Scientist: The target is the UPF0235 protein TEU_07805, or possibly one domain of it. Its sequence is MGAKFLKDTKDGALLLIYVQPKAKKNGIEGVDEWRGRLKVRIQAPPVEGKANREVVKFFSKMLGADVEIVGGETSREKTLLIRGLSAEEVRKKLGL

The starting minibinder is GFSAEKREFEDENGEEITYYVFSVEDDDGDKYRLPARSEEQAKRDLGDTKSFKEYKDEYLKVFQ

Structure prediction before any mutation:
Amino acid sequence: MGAKFLKDTKDGALLLIYVQPKAKKNGIEGVDEWRGRLKVRIQAPPVEGKANREVVKFFSKMLGADVEIVGGETSREKTLLIRGLSAEEVRKKLGL
Amino acid sequence: GFSAEKREFEDENGEEITYYVFSVEDDDGDKYRLPARSEEQAKRDLGDTKSFKEYKDEYLKVFQ
């Protein structure tokens, strides 16, 4: 049950992702076990601001929670803070 | 209207980062919240949204 890409913090859950832009639609592709990150396809051109916006929109709607990028703003390897949910709650909502 | 909420997060090194969370409406009419730590990040991540274009001066003043 302990997924490397999800961690509890005092502020909420951290979700570690690896972003693949230029997708036809948003979706979770799977787990990158070597990186310890959730691979996520994002329907956005490879322009950093558009991908960030789409990532936040995708996860906030899926999780019903505030989603904030707290690391990797200019990287495909991003750290998301999910406010108000535990790592276990996030895992269940993601269907993992 | 325009909304900005100051937030803090303690990173893995124990360092506090401060940022703002903005209420945003995009061109599709979807409403959500987006963070930004600086004017540069706000322009990059929010700059072509309806909300940023409408409230540009308010967004920029947050970081001044």

What is the site like?

Colleague: It spans a helix carrying Lys50, Arg53 and Lys57, strands carrying Glu68, Val70 and Leu81, and nearby loops. These structures and binding changes are a computational model's predictions, not observations.

Scientist: Replacements are always in the binder, and the partners I name are the target's. Strand residue Phe9 lies against Asp11, Leu14, Val70 and Leu81, helix residue Gln41 against Glu73, and loop residue Thr49 against Arg53. How does Phe9Leu/Gln41Glu/Thr49Ser affect the bound state?

Colleague: It is predicted to be greatly destabilised, with no reliable placement of the binder. Glu41 might repel Glu73, and the other replacements shrink contacting side chains. The starting design remains the running best.

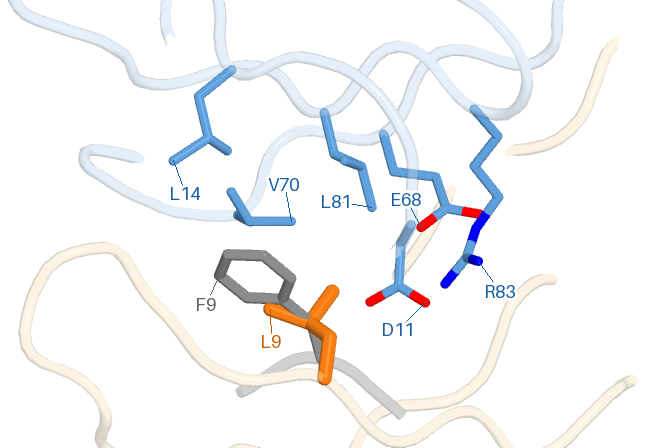
Phe9Leu near target Leu14, Val70 and Leu81, with the old side chain gray, the new one orange and target residues blue. In every panel, a dashed line is a polar contact in that particular model; some don't hold up in repeat predictions, and the text doesn't count them.

Scientist: On the strands, Arg7 forms salt bridges with Asp66 and Glu68 but sits near Arg83, while Asp30 pairs with Lys57. Is Arg7Ala/Phe9Ala/Asp30Gln an upgrade over the running best?

Colleague: Yes, a predicted upgrade, and all three carry forward. Both alanines only graze the target, and Gln30 brushes Lys61. Binder Glu12 gains hydrogen bonds to Lys7 and Thr79, and binder Glu16 replaces Glu10 as Lys10's salt-bridge partner. Relieving repulsion with Arg83 may help, as may room for the strand to settle.

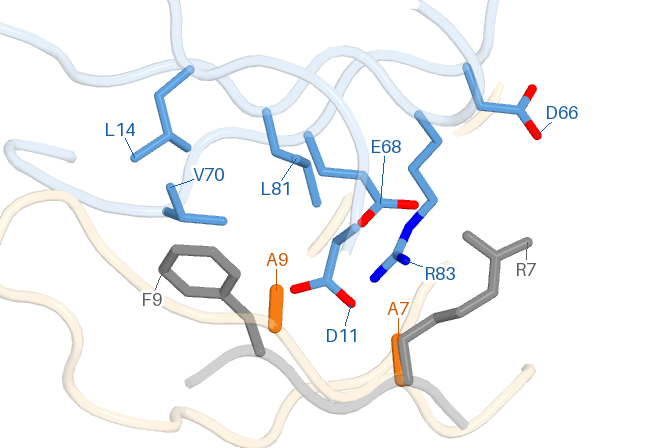
Phe9Ala and Arg7Ala near target Asp66, Glu68, Leu81 and Arg83.

Scientist: Loop residue Arg37 bonds to Val70's backbone and pairs with Glu73, which Gln41 also touches. Helix residue Ala42 has no steady partner. Would Arg37Gln/Gln41Glu/Ala42Phe compromise the hold?

Colleague: Yes, severely, by prediction, and no dependable complex emerges. Removing a positive charge and adding a negative one beside Glu73 is a plausible cause.

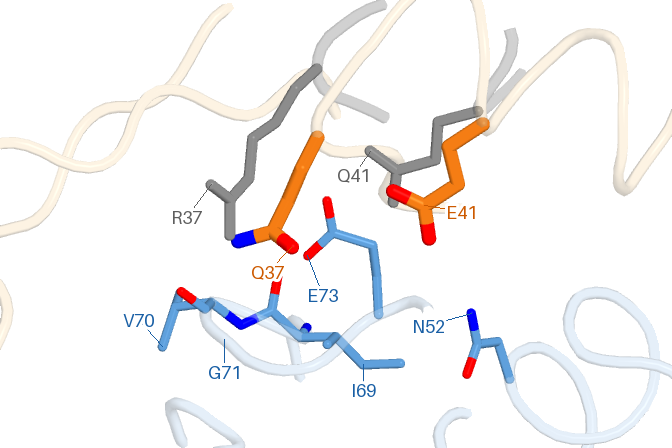
Arg37Gln and Gln41Glu, overlaid on the earlier pose, near target Val70 and Glu73.

Scientist: Loop residue Glu12 bonds to Thr79 and, through its backbone, Lys7. Strand residue Tyr32 rests on Arg53 and Lys57. Would Glu12Lys/Tyr32His/Arg37Pro be expected to raise or lower binding?

Colleague: It is predicted to lower it sharply, with the binding mode unresolved. Proline cannot pair with Glu73, histidine offers less ring surface, and Lys12 may repel target Lys7.

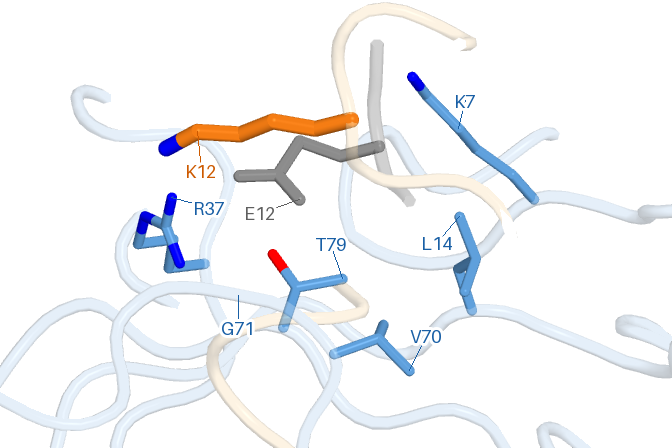
Glu12Lys, overlaid on the earlier pose, near target Lys7 and Thr79.

Scientist: Strand residue Glu16 pairs with Lys10, and helix residue Leu46 just brushes Arg53. Could Glu12Arg/Glu16Asp/Leu46Ile give a tighter predicted hold?

Colleague: No, a far looser one is expected, with no trustworthy pose. Arginine again puts positive charge near Lys7, and the shorter aspartate may fall short of Lys10.

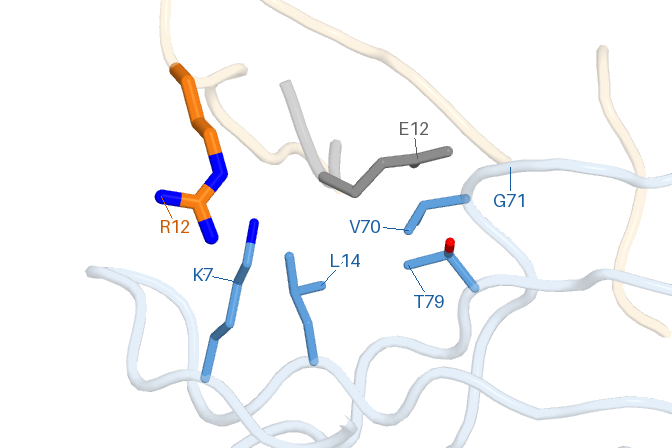
Glu12Arg, overlaid on the earlier pose, near target Lys7, Leu14 and Thr79.

Scientist: Ala9 skims Asp11, Val70, Leu81 and Arg83. Strand residue Arg33 bridges Asp66 and Glu68, and loop residue Asp48 bridges Lys50 and Arg53. What does Ala9Leu/Arg33Gln/Asp48Asn do to the bound state?

Colleague: The model has it strongly destabilised and cannot place the binder. Neutral amides can form hydrogen bonds but not salt bridges, so both charged patches probably lose a partner.

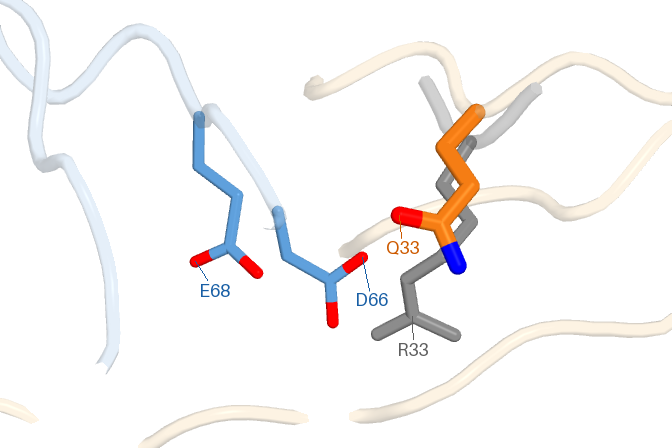
Arg33Gln, overlaid on the earlier pose, near target Asp66 and Glu68.

Scientist: Is Glu12Tyr/Arg33Gln/Asp48Gly, at the Thr79 contact and those same charged patches, an upgrade?

Colleague: No, a large predicted downgrade, without a credible complex. The same two charges disappear, suggesting that at least one matters, though tyrosine's bulk could also contribute.

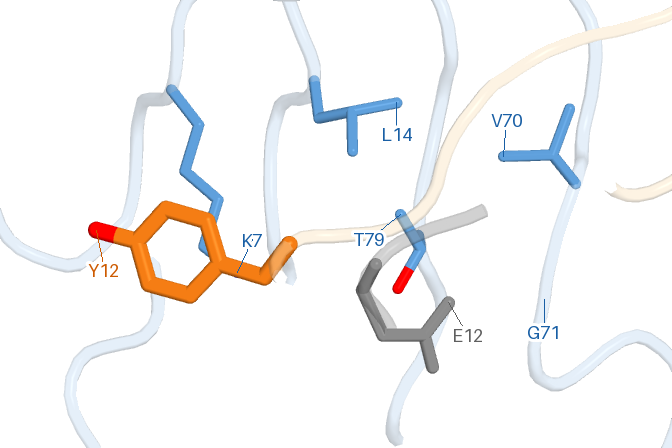
Glu12Tyr, overlaid on the earlier pose, near target Lys7, Val70 and Thr79.

Scientist: Strand residue Asp26 pairs with Lys57. Helix residue Asp45 hydrogen-bonds to Asn52 and makes a backbone bond with Arg53, which Thr49 touches. Would Asp26Glu/Asp45Arg/Thr49Ile compromise the hold?

Colleague: Yes, by a wide predicted margin, and the binder's position becomes uncertain. Arg45 brings a long, positive side chain to an already positive helix, which seems a poor match.

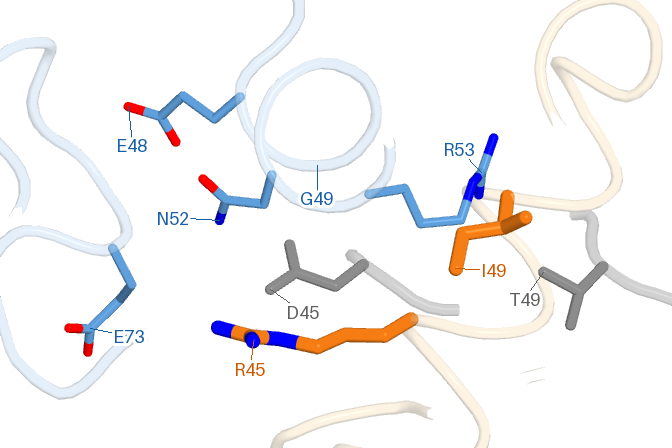
Asp45Arg and Thr49Ile, overlaid on the earlier pose, near target Asn52 and Arg53.

Scientist: Strand residue Glu10 leans on Lys10 and makes a backbone bond with Asp11. Is Glu10Trp/Arg37Phe/Asp45Tyr predicted to raise or lower binding?

Colleague: Lower it steeply, the model suggests, with no settled arrangement. Large rings replace three charged residues, probably sacrificing the Glu73 salt bridge and the Asn52 hydrogen bond.

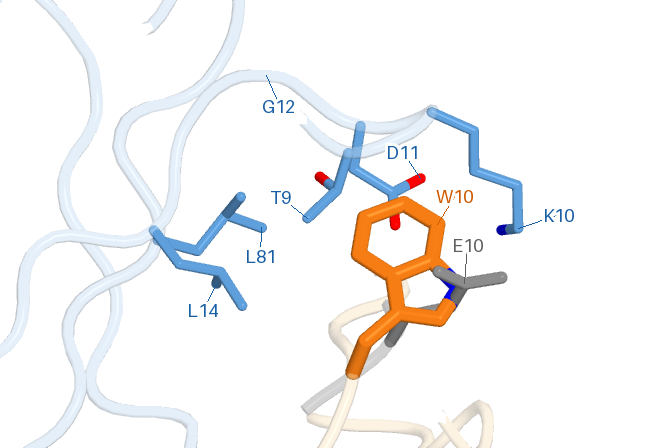
Glu10Trp, overlaid on the earlier pose, near target Lys10 and Asp11.

Scientist: Could Glu12Arg/Arg33Lys/Arg37Glu, at the contacts with Thr79, Asp66 and Glu73, tighten the modelled hold?

Colleague: No, the predicted hold is much looser and the pose unreliable. Lys33 keeps its charge, but the two reversals may set Arg12 against Lys7 and Glu37 against Glu73.

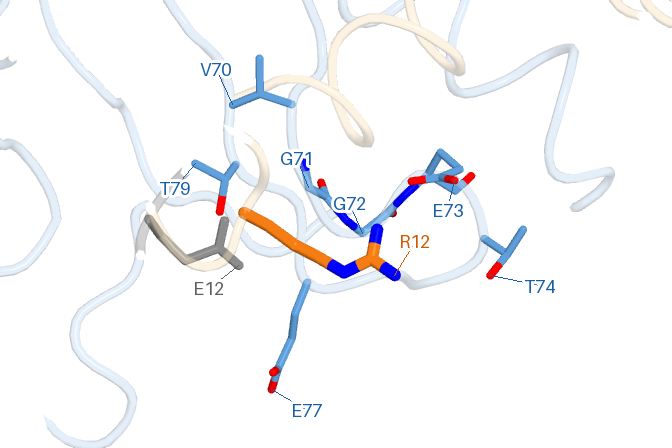
Glu12Arg, overlaid on the earlier pose, near target Val70, Glu73 and Thr79.

Scientist: Strand residue Pro35 rests on Glu68. How would you characterise the impact of Ala9Leu/Pro35Ala/Arg37Gln on the bound state?

Colleague: It is heavily destabilised in the prediction. Leu9 meets Val70, Ala35 still touches Glu68, and binder Arg44 reaches Thr74. But Gln37 only skims Val70 and Glu73, and binder Glu10 and Glu12 lose their hydrogen bonds to Asp11, Lys7 and Thr79. Perhaps leucine nudges that stretch away while glutamine gives up the salt bridge.

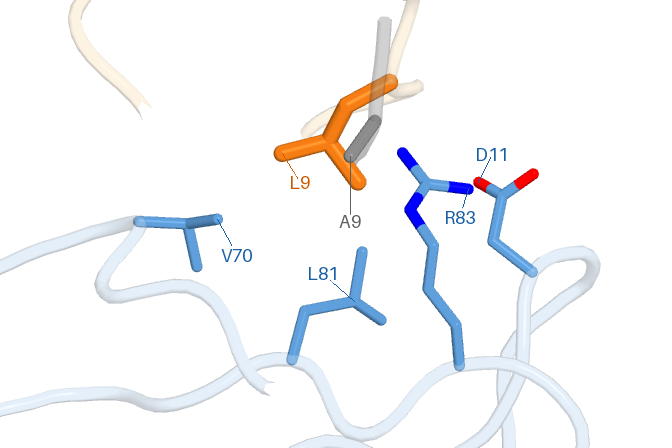
Ala9Leu near target Asp11, Val70, Leu81 and Arg83.

Scientist: Is Glu12Val/Asp26Ile/Leu46Ile, at the contacts with Thr79, Lys57 and Arg53, an upgrade?

Colleague: No, it is computed to be a major downgrade, lacking a dependable pose. Ile26 cannot pair with Lys57, and branching close to the backbone may suit the loop or helix poorly.

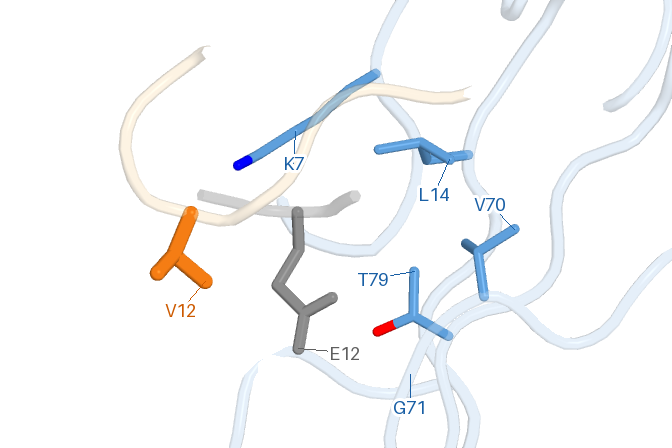
Glu12Val, overlaid on the earlier pose, near target Lys7 and Thr79.

Scientist: Strand residue Tyr19 hydrogen-bonds to Glu68 and Arg83 and lies against Val70. Would Ala9Gln/Tyr19Phe/Arg37Lys compromise the hold?

Colleague: Yes, drastically, according to the model, which finds no convincing complex. Phenylalanine lacks tyrosine's hydroxyl, and lysine may not reproduce arginine's bonding despite sharing its charge.

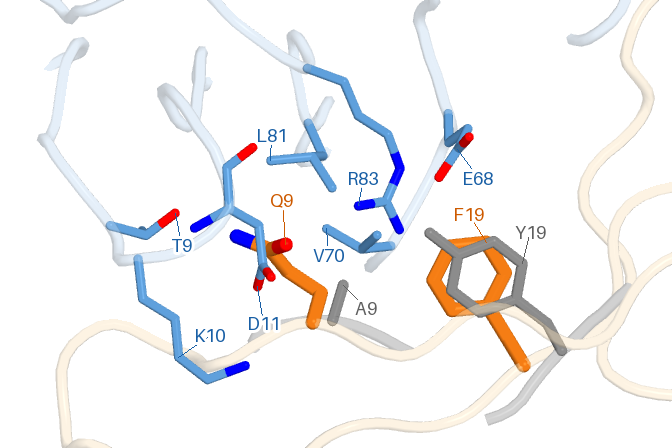
Ala9Gln and Tyr19Phe, overlaid on the earlier pose, near target Glu68, Val70 and Arg83.

Scientist: Would Glu10Ala/Glu12Ala/Pro35Asn, at the contacts with Lys10, Thr79 and Glu68, be expected to raise or lower binding?

Colleague: It is predicted to raise it greatly, making this the running best. The alanines keep their backbone bonds to Asp11 and Lys7, though the Lys10 and Thr79 contacts at those positions go. Asn35 touches Glu68 and Ile69 and hydrogen-bonds to Ile69's backbone, while binder Arg33 loses its bridge to Glu68. The new bond and a less crowded fit may both help, but their shares cannot be separated.

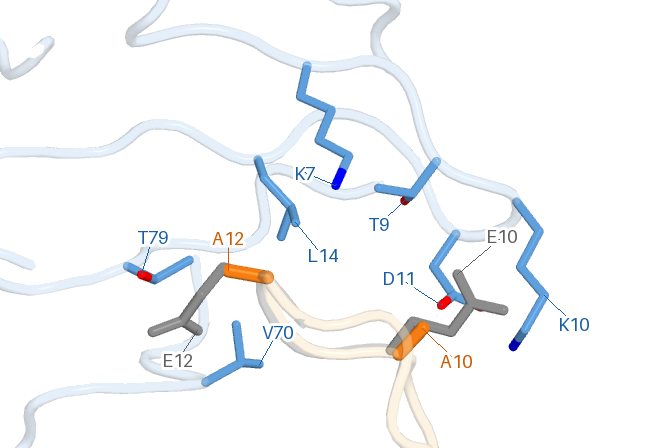
Glu12Ala and Glu10Ala near target Lys7, Lys10, Asp11 and Thr79.

Scientist: Helix residue Arg44 now lies against Glu48 and Thr74, while Glu16 and Tyr19 keep their partners. Could Glu16Ser/Tyr19Trp/Arg44Phe give a tighter computed hold?

Colleague: No, a much looser one is predicted, with doubtful placement. Serine cannot form the Lys10 salt bridge, and tryptophan probably cannot mimic tyrosine's bonds to Glu68 and Arg83.

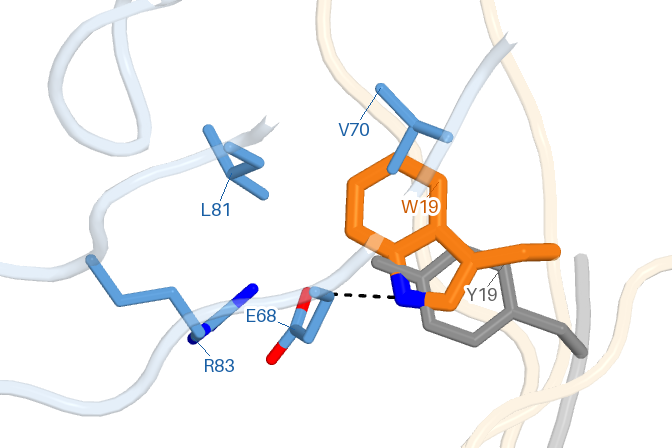
Tyr19Trp near target Glu68, Val70, Leu81 and Arg83.

Scientist: Ala9 now sits against Asp11, and strand residue Leu34 against Arg53 and Val56. What does Ala9Lys/Glu16Asp/Leu34Val do to the bound state?

Colleague: It is expected to be greatly destabilised, with no clear binding mode. Lys9 might repel target Arg83, while the shorter Asp16 and Val34 may not reach their partners.

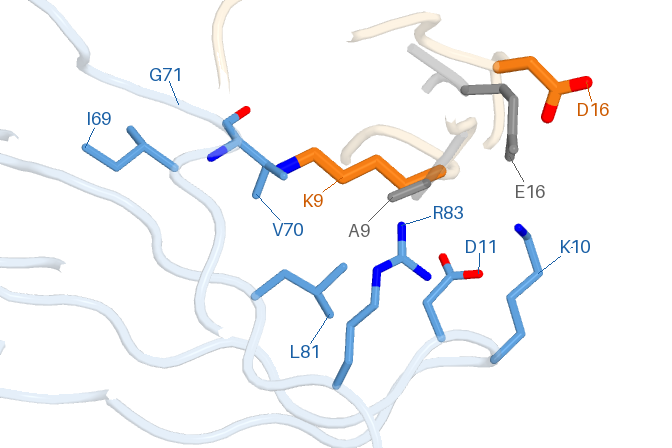
Ala9Lys and Glu16Asp, overlaid on the earlier pose, near target Lys10, Asp11 and Arg83.

Scientist: Gln30 now touches Lys57, as Tyr32 does. Is Gln30Tyr/Tyr32Lys/Arg44Lys an upgrade?

Colleague: No, a steep downgrade in the model, and no pose is credible. Lys32 puts positive charge where a ring lay against Arg53 and Lys57, which may repel both.

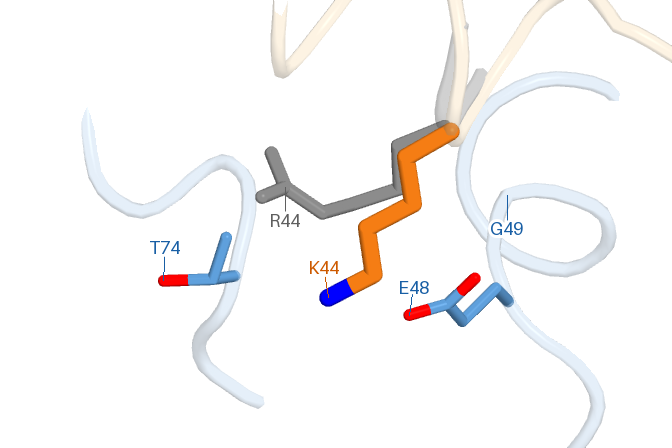
Arg44Lys, overlaid on the earlier pose, near target Glu48 and Thr74.

Scientist: Arg33 still pairs with Asp66, Leu34 covers Val56, and Asp45 bonds to Asn52. Would Arg33Tyr/Leu34Glu/Asp45Tyr compromise the hold?

Colleague: Yes, the predicted loss is large, and the binder cannot be reliably placed. Tyr33 forfeits the salt bridge, Glu34 brings charge to a nonpolar contact, and Tyr45 may crowd Asn52.

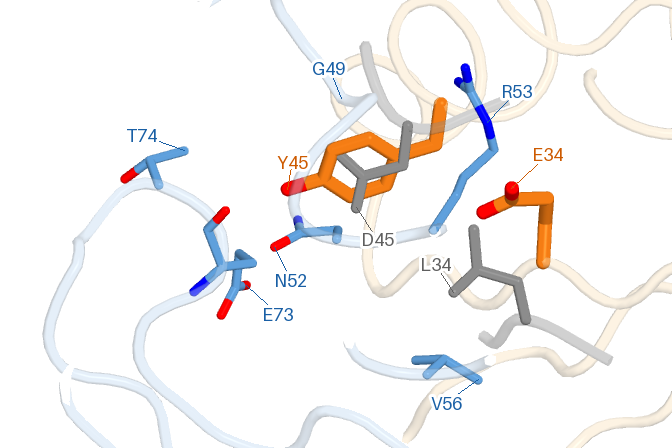
Asp45Tyr and Leu34Glu, overlaid on the earlier pose, near target Asn52, Arg53 and Val56.

Scientist: Which design is best overall?

Colleague: The mutant carrying Arg7Ala/Phe9Ala/Glu10Ala/Glu12Ala/Asp30Gln/Pro35Asn, whose interface is confidently modelled and whose predicted binding far exceeds the start's. Its sequence is GFSAEKAEAADANGEEITYYVFSVEDDDGQKYRLNARSEEQAKRDLGDTKSFKEYKDEYLKVFQ

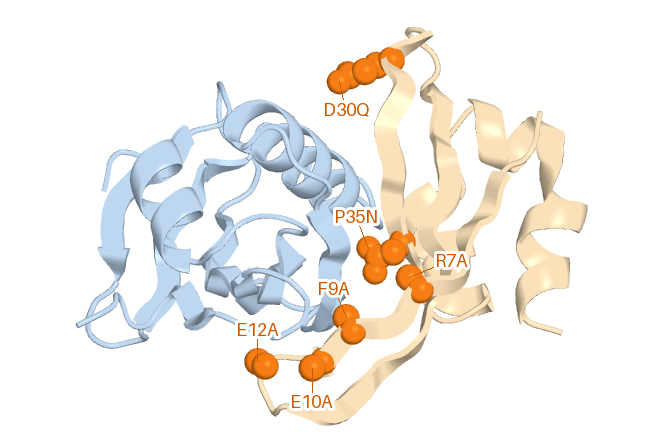
The final complex, with the target pale blue, the binder pale orange and side chains that differ from the start as orange spheres.

Scientist: So what does this target want from a binder?

Colleague: Every mutant combines replacements, so single-position preferences are inferences. The predictions favor matched charges: binder Asp26 and Asp48 facing the target's basic helix, Glu16 facing Lys10, and Arg33 and Arg37 facing Asp66 and Glu73. They favor binder Tyr32 and Leu34 against that helix, Tyr19 bonding to Glu68 and Arg83, and the small polar side chains of Asn35 and Asp45 bonding to Ile69's backbone and Asn52. At binder positions 7, 9, 10 and 12 they favor alanine, the last two holding on through backbone bonds. They argue against adding bulk to that stretch, putting rings at binder positions 37 or 45, and placing like charges beside target Glu73 or the basic helix.